A minibinder for a bacterial phosphohydrolase, step by step

Target, a phosphohydrolase from Eubacteriales (possibly one domain of it): MSIAVYSAQQTQQLFDLFSAMTDYYAGDPARINHFVKVHAYARQIGLAEQLDADTLFLLEAAALTHDIGIREAERLYGQCGGKLQERLGPPEAQKMLDSLGFAPDVTERVCFLIAHHHTLDGVDALDWRILLEADFLVNMIEEGMKAEAIQCGREKIFRTRMGLRLMERLTEKKCNS
Starting design, a 63-residue minibinder: SFRERPLTEEELARVRRFQATPEYAALEREFKERFNRSPAEFFDSGLSWKDVLYEEVLRRVFA

The predicted pose of the binder on its target:
């Protein structure tokens, strides 16, 4: 398996994006920890699926920013659900990515992924699939999903070998020794 | 209407007052439990349990 190699600029942009997202959610540790975990899983699955460097780069950016719409949803509607996040996230991500010098085509794809990160129909690309899988891996644990909900998510969402293996490891029961 | 536009400050205050009540806490637990009990309902609709909760909050606060 080849390890993706980023340019110096791409490496700096991901560092800056991580910092900007932690600033954006300052004081909300659960939100920060959530996108850190989603990012780690998305990167791991993307590497295992042998995504090229440019695709992996935009996937990492999308994983870090996928929940950016929550702050605006809470501010404007007092609540947040998947549909509000998909509507409100892309403008916020656009502004942040532009300010950090991300290329327009990368920004466009990241905004697309954010707009569909709660959408299970019509998934036709591996970057979109991986983001859905990574987000579910984190949510199933954080929300305390029971076996039936986890199985339903597995059947509806998961298609990658690494994603399925990670789910297995996260839900595996320990044997007494 | 409420679903299509941001809430006014007054409307937000009403929602936030409801969210501070035991009724809201029970409602939140109910929808989360419903998802765990009947997940296909939510996966098939494409709505999270939070989406459904949001609609119910609007219904209870604004009739």
């Amino acid at each position: 398996m080849s390890i993706a190699v980023y340019s110096a600029q791409q490496t700096q942009q991901l560092f800056d994006l991580f910092s900007a997202m932690t600033d954006y959610y300052a004081g909300d540790p659960a939100r920060i920890n959530h996108f850190v975990k989603v990012h780690a899983y998305a990167r791991q699955i993307g590497l295992a699926e042998q995504l090229d460097a440019d695709t992996l780069f935009l996937l990492e950016a999308a994983a870090l920013t996928h929940d950016i719409g929550i702050r605006e949803a809470e501010r404007l509607y007092g609540q947040c659900g998947g549909k509000l996040q998909e509507r409100l996230g892309p403008p916020e991500a656009q502004k942040m990515l532009d300010s950090l010098g991300f290329a327009p085509d990368v920004t466009e794809r990241v905004c697309f992924l954010i707009a569909h990160h709660h959408t299970l129909d019509g998934v036709d690309a591996l970057d979109w699939r991986i983001l859905l899988e990574a987000d579910f891996l984190v949510n199933m644990i954080e929300e305390g999903m029971k076996a039936e909900a986890i199985q339903c998510g597995r059947e509806k969402i998961f298609r990658t070998r690494m994603g399925l293996r990670l789910m297995e490891r996260l839900t595996e029961k320990k044997c007494n020794s | 209407s409420f679903r299509e536009r941001p809430l006014t400050e007054e409307e937000l205050a009403r929602v936030r007052r409801f969210q501070a009540t035991p009724e809201y806490a029970a409602l939140e637990r109910e929808f989360k439990e419903r998802f765990n009990r009947s997940p296909a309902e939510f996966f098939d609709s494409g709505l999270s349990w939070k989406d459904v909760l949001y609609e119910e909050v609007l219904r209870r606060v604004f009739a």

The site on the target combines helices and loops. Glu74 to Tyr77 and Gly82 to Arg87 are helical, with the loop Gly78 to Gly81 between them. A second loop, His118 to Asp121, lies near Phe136, and a third, Gly144 to Lys146, leads into a helix running through Glu148, Ala149, Cys152 and Lys156. The surface is mixed: greasy patches sit beside charged Lys83, Glu143 and Lys156.

The starting binder meets it with an opening loop and four helices. Structures and binding effects alike are computed by a model, so they are best read as sensible guesses, not as measurements. Each step tests several replacements together against the working design, the best one so far.

1. Q: Three replacements come first: P6D, L12Y and F43L. Pro6, in the binder's opening loop, rests on the target's Leu76. Leu12, in helix 1, covers Tyr77. Phe43, in helix 3, fills a pocket lined by Leu120, Phe136, Cys152, Gly153 and Lys156. Can these places take a charge, a ring and a smaller side chain?
A: No: predicted binding is far weaker, and the starting design remains the working design. The model finds no dependable placement for this variant, so there are no new contacts to compare. A likely factor is Asp6, whose charge suits greasy Leu76 poorly, but the three changes cannot be separated.

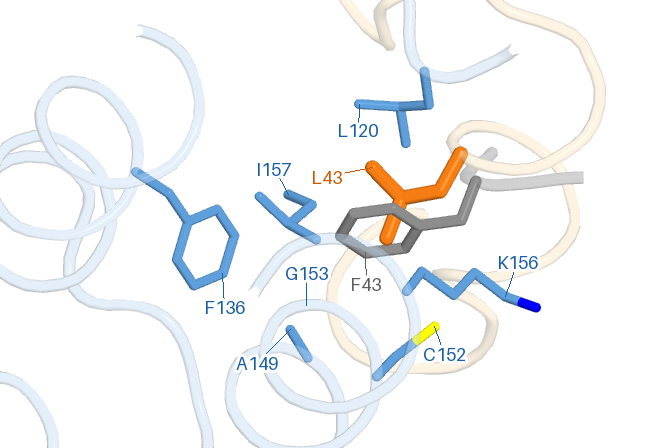
F43L with target residues Leu120, Phe136, Cys152 and Lys156; old side chain gray, new one orange, target blue. Each close-up shows one of several predicted models, with close polar atoms joined by dashes; the discussion ignores those that don't recur across predictions.

2. Q: Now take G46N, K50Q and Y54L. Gly46, in the loop before helix 4, makes slight contact with Lys83 and His118. Lys50, in helix 4, grazes Cys80 and Gly81, while Tyr54, further along, lies against Tyr77, Gln79 and Leu84. What do a polar loop residue, a lost charge and a lost ring do together?
A: The trio is predicted to bind better, and all three replacements are carried forward. Asn46 hydrogen-bonds through its backbone to Lys83, and through its side chain to Asp121 and the backbone of Leu120. Gln50 still makes only slight contact, now reaching Glu143 too. Leu54 gives up Tyr77 but touches Cys80 and gains a backbone hydrogen bond to Gln79. Asn46 probably helps because it offers a polar side chain where glycine has none.

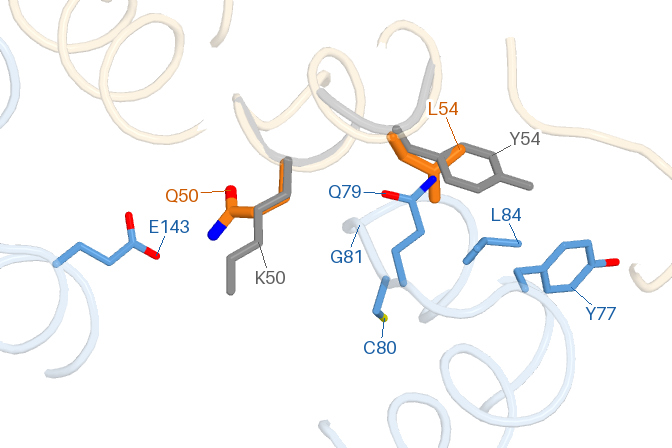
Y54L and K50Q with target residues Tyr77, Gln79, Leu84 and Glu143.

3. Q: Next come R16Y, R37N and L54M. Arg16, in helix 1, hydrogen-bonds to the backbone of Glu74. Arg37, in helix 2, has no steady partner on the target. Leu54 holds its backbone bond to Gln79 and lies on Gln79, Cys80 and Leu84. Does the working design notice?
A: Hardly: in silico the variant performs about the same, so the working design stays as it is. Tyr16 keeps the bond to Glu74's backbone and adds contact with Gly78, Asn37 just brushes Glu148, and Met54 keeps everything but Cys80. Leucine and methionine are both flexible and greasy, which may be why the swap at 54 is tolerated.

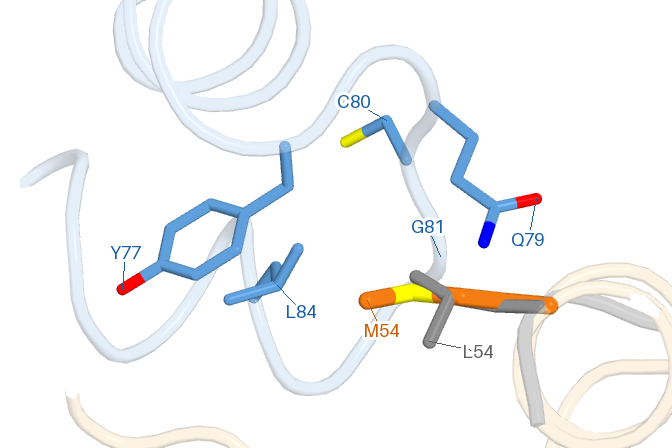
L54M with target residues Gln79, Cys80 and Leu84.

4. Q: What of R16G, D44A and L53R? Arg16 still bonds to Glu74's backbone. Asp44, in helix 3, forms a salt bridge with the target's Lys156. Leu53, in helix 4, only skims Gln79. How much rests on these three?
A: A great deal, it seems, for the trio is predicted to impair binding severely and is dropped. No trustworthy placement emerges, so new contacts cannot be read. Alanine has no charge to offer Lys156, a probable part of the loss, though the other two changes may share it.

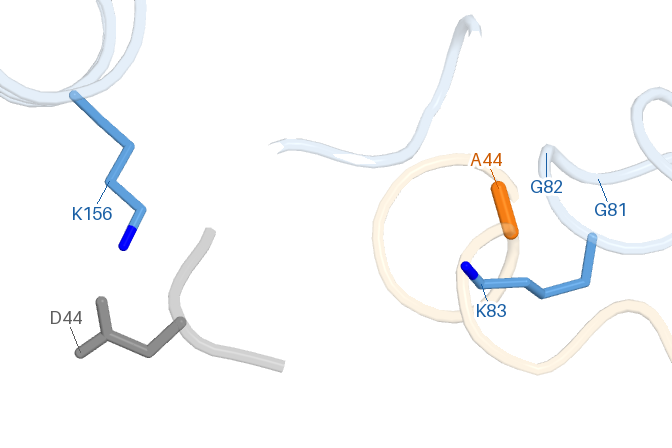
D44A, laid onto the earlier design's pose, with target residues Gly81, Gly82, Lys83 and Lys156.

5. Q: Consider S48T, L53W and L58Y. Ser48, in the loop before helix 4, makes light contact with Gly81 and Gly82. Leu53 and Leu58, both in helix 4, each touch Gln79 only lightly. Is there anything to gain at such quiet positions?
A: Yes. The variant outperforms the working design in silico and replaces it. Thr48 hydrogen-bonds to Gly82's backbone and rests on His118, and Tyr58 hydrogen-bonds to the backbone of Tyr77. Trp53 gains nothing visible. Elsewhere the binder's Tyr24 now bonds to Gln79, while Leu54 loses its backbone bond there. Tyr58 brings a hydroxyl that leucine lacks, a plausible source of some of the gain.

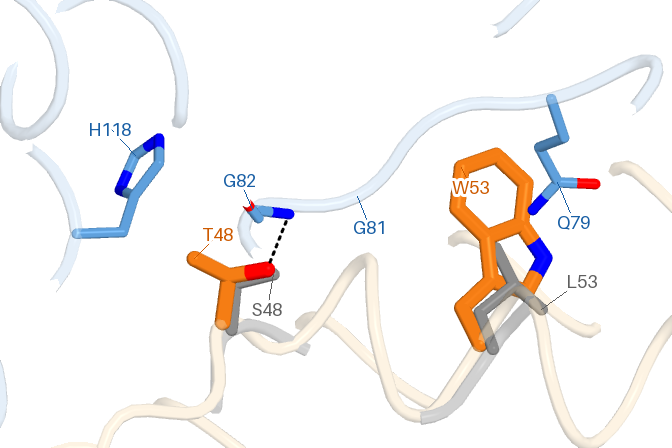
S48T and L53W with target residues Gln79, Gly82 and His118.

6. Q: Suppose the replacements are A40S, D51E and Y58V. Ala40, in helix 3, lightly touches Cys152. Asp51, in helix 4, hydrogen-bonds to the backbones of Gly82 and Lys83 and sits snugly on Gly81, Gly82 and Lys83. Tyr58 holds Tyr77's backbone. Will a longer acid do the same work?
A: Apparently not here: predicted binding is much weaker, and the working design is kept. Glu51 retains contact with Lys83 but neither hydrogen bond, Val58 finds no steady partner, and Ser40 changes nothing. Asp44 and Tyr24 also lose their bonds to Lys156 and Gln79. The extra length of glutamate may fit badly beside the glycines, and valine has no hydroxyl to replace tyrosine's.

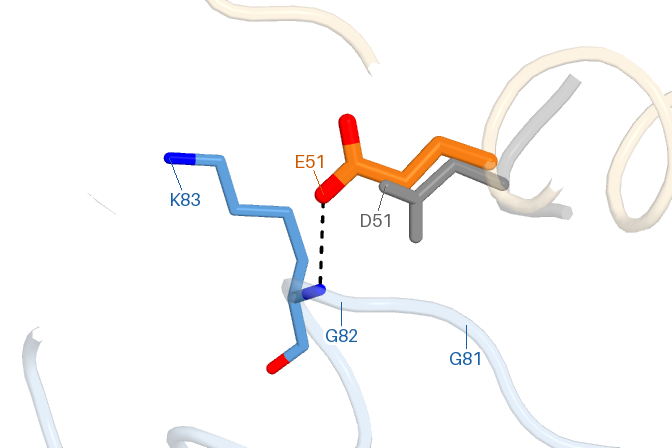
D51E with target residues Gly81, Gly82 and Lys83.

7. Q: Then P39W, W49N and Y58V. Pro39, at helix 3, lies on Ala149 and Cys152. Trp49, in helix 4, hydrogen-bonds to Glu143, and Tyr58 to the backbone of Tyr77. Could a large ring at 39 pay for the rest?
A: It does not: the variant is predicted to bind far worse and goes no further. Trp39 does spread over Phe136, Ala149, Cys152, Gly153 and Ile157, and Asn49 keeps its bond to Glu143. Val58, however, only grazes Gln79, and Tyr24 loses Gln79 altogether. The missing hydroxyl at 58 may matter, but added contact at 39 clearly does not guarantee a better prediction.

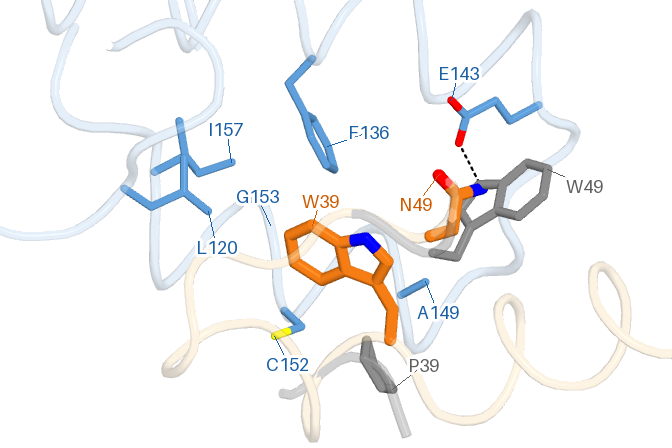
P39W and W49N with target residues Phe136, Glu143, Cys152 and Ile157.

8. Q: How about N46F, D51L and L54I? Asn46 bonds to Lys83, Leu120 and Asp121 and touches Thr119. Asp51 holds the backbones of Gly82 and Lys83. Leu54 rests on Gln79 and Cys80. Can grease stand in for polarity?
A: The prediction says no, with binding far weaker, and the working design holds its place. Phe46 barely meets Thr119 and Leu51 meets nothing steadily, though Ile54 regains a backbone bond to Gln79. Phenylalanine and leucine side chains cannot hydrogen-bond, which probably explains much of the damage.

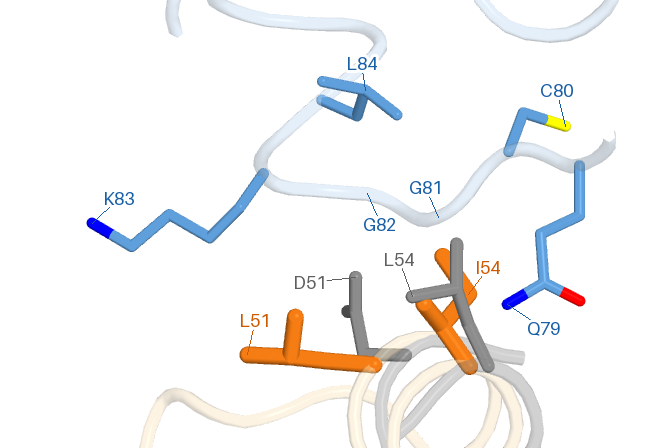
L54I and D51L with target residues Gln79, Cys80, Gly82 and Lys83.

9. Q: Try R5H, Q50E and D51K. Arg5, in the opening loop, makes slight contact with Tyr77. Gln50 now hydrogen-bonds to Glu143, and Asp51 keeps its grip on Gly82 and Lys83. What happens when the charges are rearranged?
A: The variant strongly underperforms in silico, and none of it is kept. His5 is no closer to Tyr77. Glu50 turns to Gly81 and the backbone of Gly82, leaving Glu143, and Lys51 has no steady contact. Like charges probably repel in both places: Glu50 near Glu143, Lys51 near Lys83.

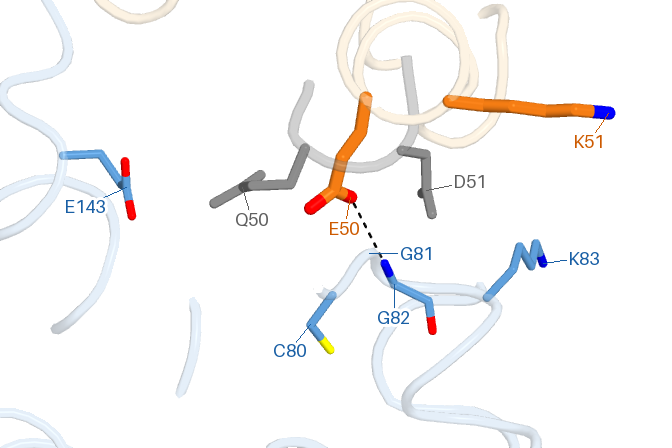
Q50E and D51K with target residues Gly81, Gly82, Lys83 and Glu143.

10. Q: A gentler set is R3K, D51N and V57I. Arg3, in the opening loop, makes a backbone hydrogen bond to the target's Arg87. Asp51 is as before, and Val57, in helix 4, lightly touches Gln79. Is asparagine close enough to aspartate?
A: Predicted binding still drops sharply, so the working design continues. Asn51 keeps both hydrogen bonds but loses its contact with the two glycines. Lys3 loses the backbone bond, Ile57 sits more firmly on Gln79, and Asn46 loses Asp121. Losing the negative charge beside Lys83 may contribute, yet the contacts do not fully account for so large a fall.

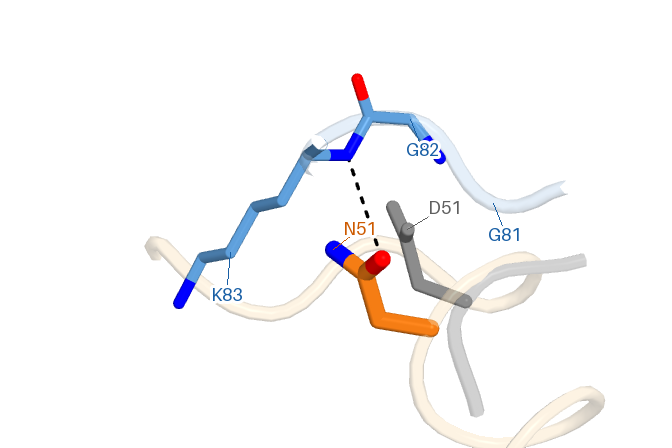
D51N with target residues Gly81, Gly82 and Lys83.

11. Q: Here the replacements are R3T, F31M and F43M. Arg3 has its backbone bond to Arg87. Phe31, in helix 2, has no steady contact, and Phe43 fills the pocket around Leu120, Phe136 and Cys152. Does trimming a charge and two rings cost anything?
A: On the contrary, the set is predicted to improve binding and becomes the working design. Thr3 keeps the backbone bond and now covers Tyr77 and Leu84. Met43 touches the same five residues as Phe43, and Met31 still touches none. Removing a positive charge near Arg87 may help, though no single replacement can claim the gain.

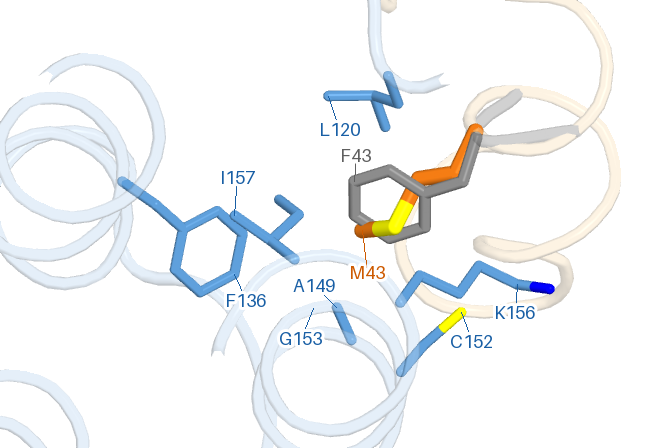
F43M with target residues Leu120, Phe136, Cys152 and Lys156.

12. Q: Next, P6I, D44S and L54G. Pro6 lies on Leu76 and Tyr77, Asp44 pairs with Lys156, and Leu54 covers Gln79 and Cys80. Can the interface spare them?
A: Evidently not in this combination: it is predicted to bind far worse, and the working design is retained. No reliable placement results, so the contacts are unknown. Serine lacks the charge to pair with Lys156, and glycine has no side chain to cover Cys80; either could contribute.

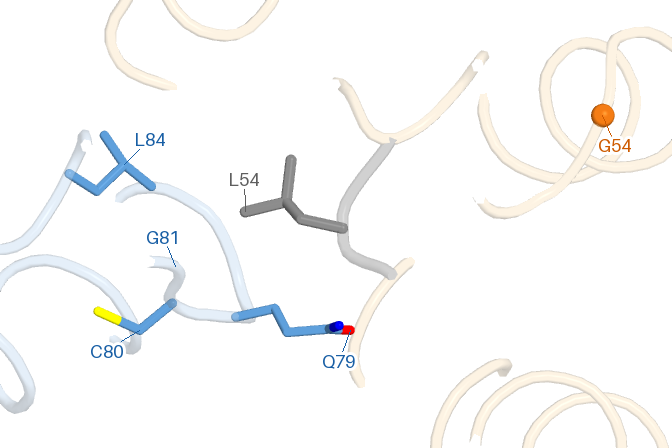
L54G, laid onto the earlier design's pose, with target residues Gln79, Cys80 and Leu84.

13. Q: What do R5W, D51L and Y58W do? Arg5 brushes Tyr77, Asp51 anchors to Gly82 and Lys83, and Tyr58 bonds to Tyr77's backbone. Do larger, greasier side chains find a home?
A: They find a different one: the binder settles in another pose, and predicted binding is far weaker. Trp5 lands on Leu120, Lys156 and Ile157, Leu51 on Phe136, Met145 and Cys152, and Trp58 just grazes Lys156. The set is discarded. Leucine cannot replace aspartate's polar contacts, which may help to unseat the original pose.

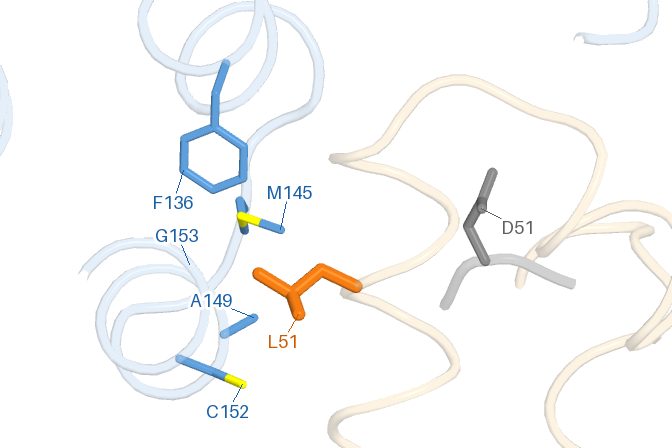
D51L, with the old binder laid onto the new pose, and target residues Phe136, Met145 and Cys152.

14. Q: Consider L12I, L47F and D51Q. Leu12 covers Tyr77, Leu47, in the loop before helix 4, lightly touches Lys83, and Asp51 keeps its usual bonds. Are these swaps mild enough?
A: Not by this prediction, which puts binding far lower and gives no confident arrangement to inspect. The working design is unchanged. Glutamine is polar but uncharged and longer than aspartate, a possible reason, though the other two changes cannot be cleared.

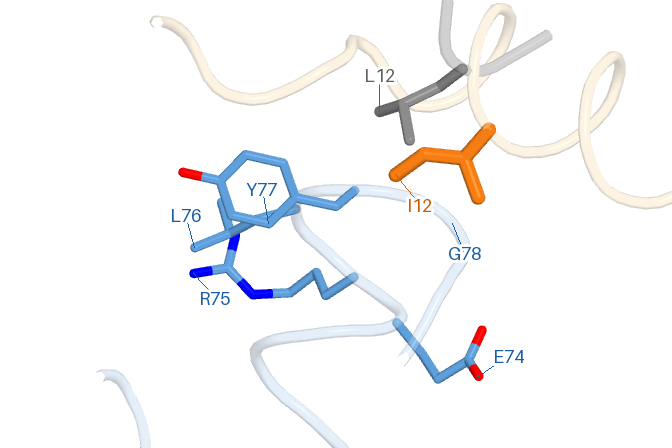
L12I with target residues Leu76, Tyr77 and Gly78.

15. Q: Now A40N, N46R and D51H. Ala40 lightly touches Cys152 and Lys156. Asn46 has its bonds to Lys83, Leu120 and Asp121, and Asp51 its bonds to Gly82 and Lys83. Can a new charge at 46 find a partner?
A: It can, yet the variant is predicted to bind worse, a plain loss rather than a collapse, and is not adopted. Arg46 forms a salt bridge with Glu86 and a hydrogen bond to Thr119. His51 keeps only Lys83, Asn40 adds nothing, and Met43 loses Leu120 and Lys156. The new salt bridge apparently does not repay the polar contacts given up at 46 and 51.

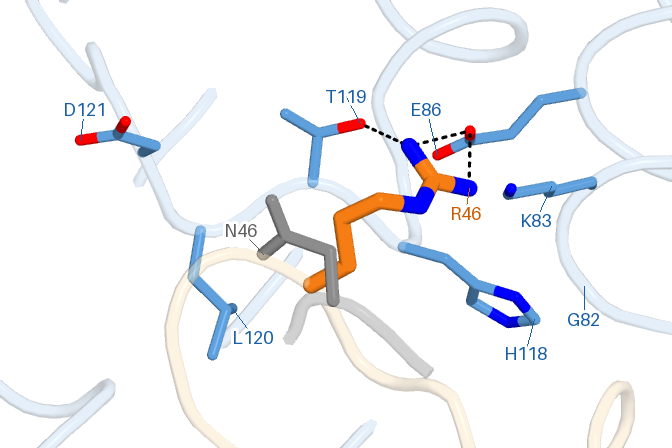
N46R with target residues Lys83, Glu86, Thr119 and Asp121.

16. Q: Take N36S, M43R and L54F. Asn36, in helix 2, hydrogen-bonds to Lys146's backbone and lies against that residue. Met43 fills the pocket by Phe136, and Leu54 covers Gln79 and Cys80. Which matters more, reach or character?
A: Predicted binding falls steeply, and the working design survives. Ser36 has only light contacts left. Arg43 keeps just Cys152 and Lys156, while Phe54 gains Tyr77, Leu84 and a backbone bond to Gln79. A positive charge in a greasy pocket beside Lys156 is a likely problem.

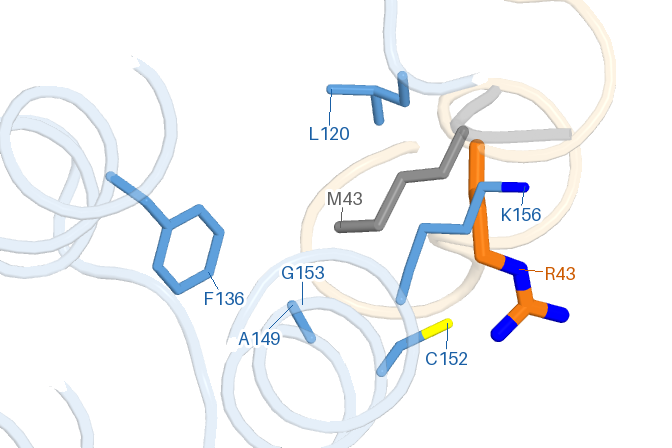
M43R with target residues Leu120, Phe136, Cys152 and Lys156.

17. Q: And R5W, P6F and D44Y? Arg5 skims Tyr77, Pro6 rests on Leu76 and Tyr77, and Asp44 pairs with Lys156. Can three aromatic rings hold this edge?
A: They are predicted to impair binding badly, and the replacements are rejected. Trp5 does settle on Tyr77, but Phe6 scarcely touches it, and the neighboring Leu7 loses its backbone bond to Leu76. Tyr44 lies on Lys156 without a salt bridge, since it carries no matching negative charge, a probable part of the loss.

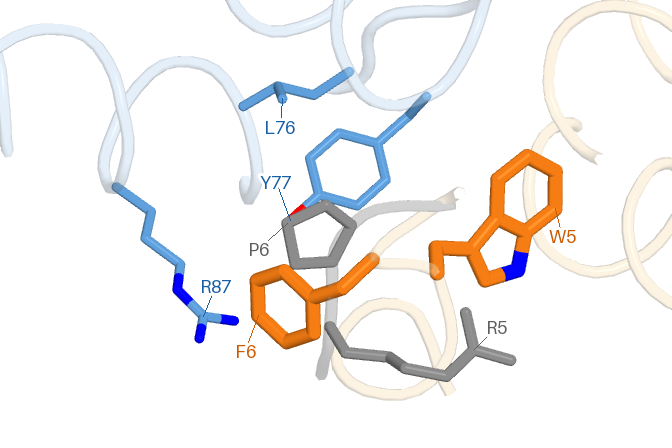
P6F and R5W with target residues Leu76, Tyr77 and Arg87.

The final design is therefore the one adopted at step 11, with nine replacements in all, and its predicted binding is far stronger than the start's: SFTERPLTEEELARVRRFQATPEYAALEREMKERFNRSPAEFMDSNLTWQDVWLEEVYRRVFA

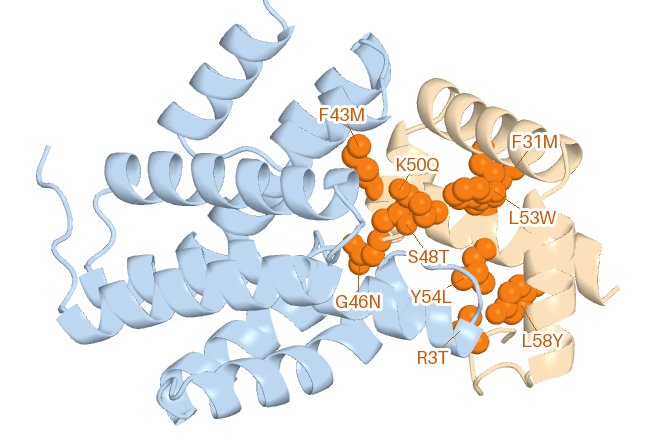
The whole final complex, target pale blue and binder pale orange, with the side chains that differ from the start as orange spheres.

What, then, does this target want from a binder? The predictions favor a short acid at 51, facing Gly82 and Lys83: Glu, Asn, Gln, His, Lys and Leu all appear only in losing sets. They favor Asp at 44 to pair with Lys156, since Ala, Ser and Tyr fare no better. Position 43 wants a large, greasy, uncharged side chain; Phe and Met serve, while Leu and Arg sit in failed sets. Asn46, Thr48 and Tyr58 supply polar contacts to the loops and to Tyr77's backbone. At 54, Leu or Met suits, and Pro6 and Leu12 are best left to cover Leu76 and Tyr77. Things to avoid are positive charge near Lys83 or Lys156, negative charge near Glu143, and bulk added only for more contact. Because replacements always came in groups, these remain leanings, strongest at 51 and 44, where varied substitutes all lost.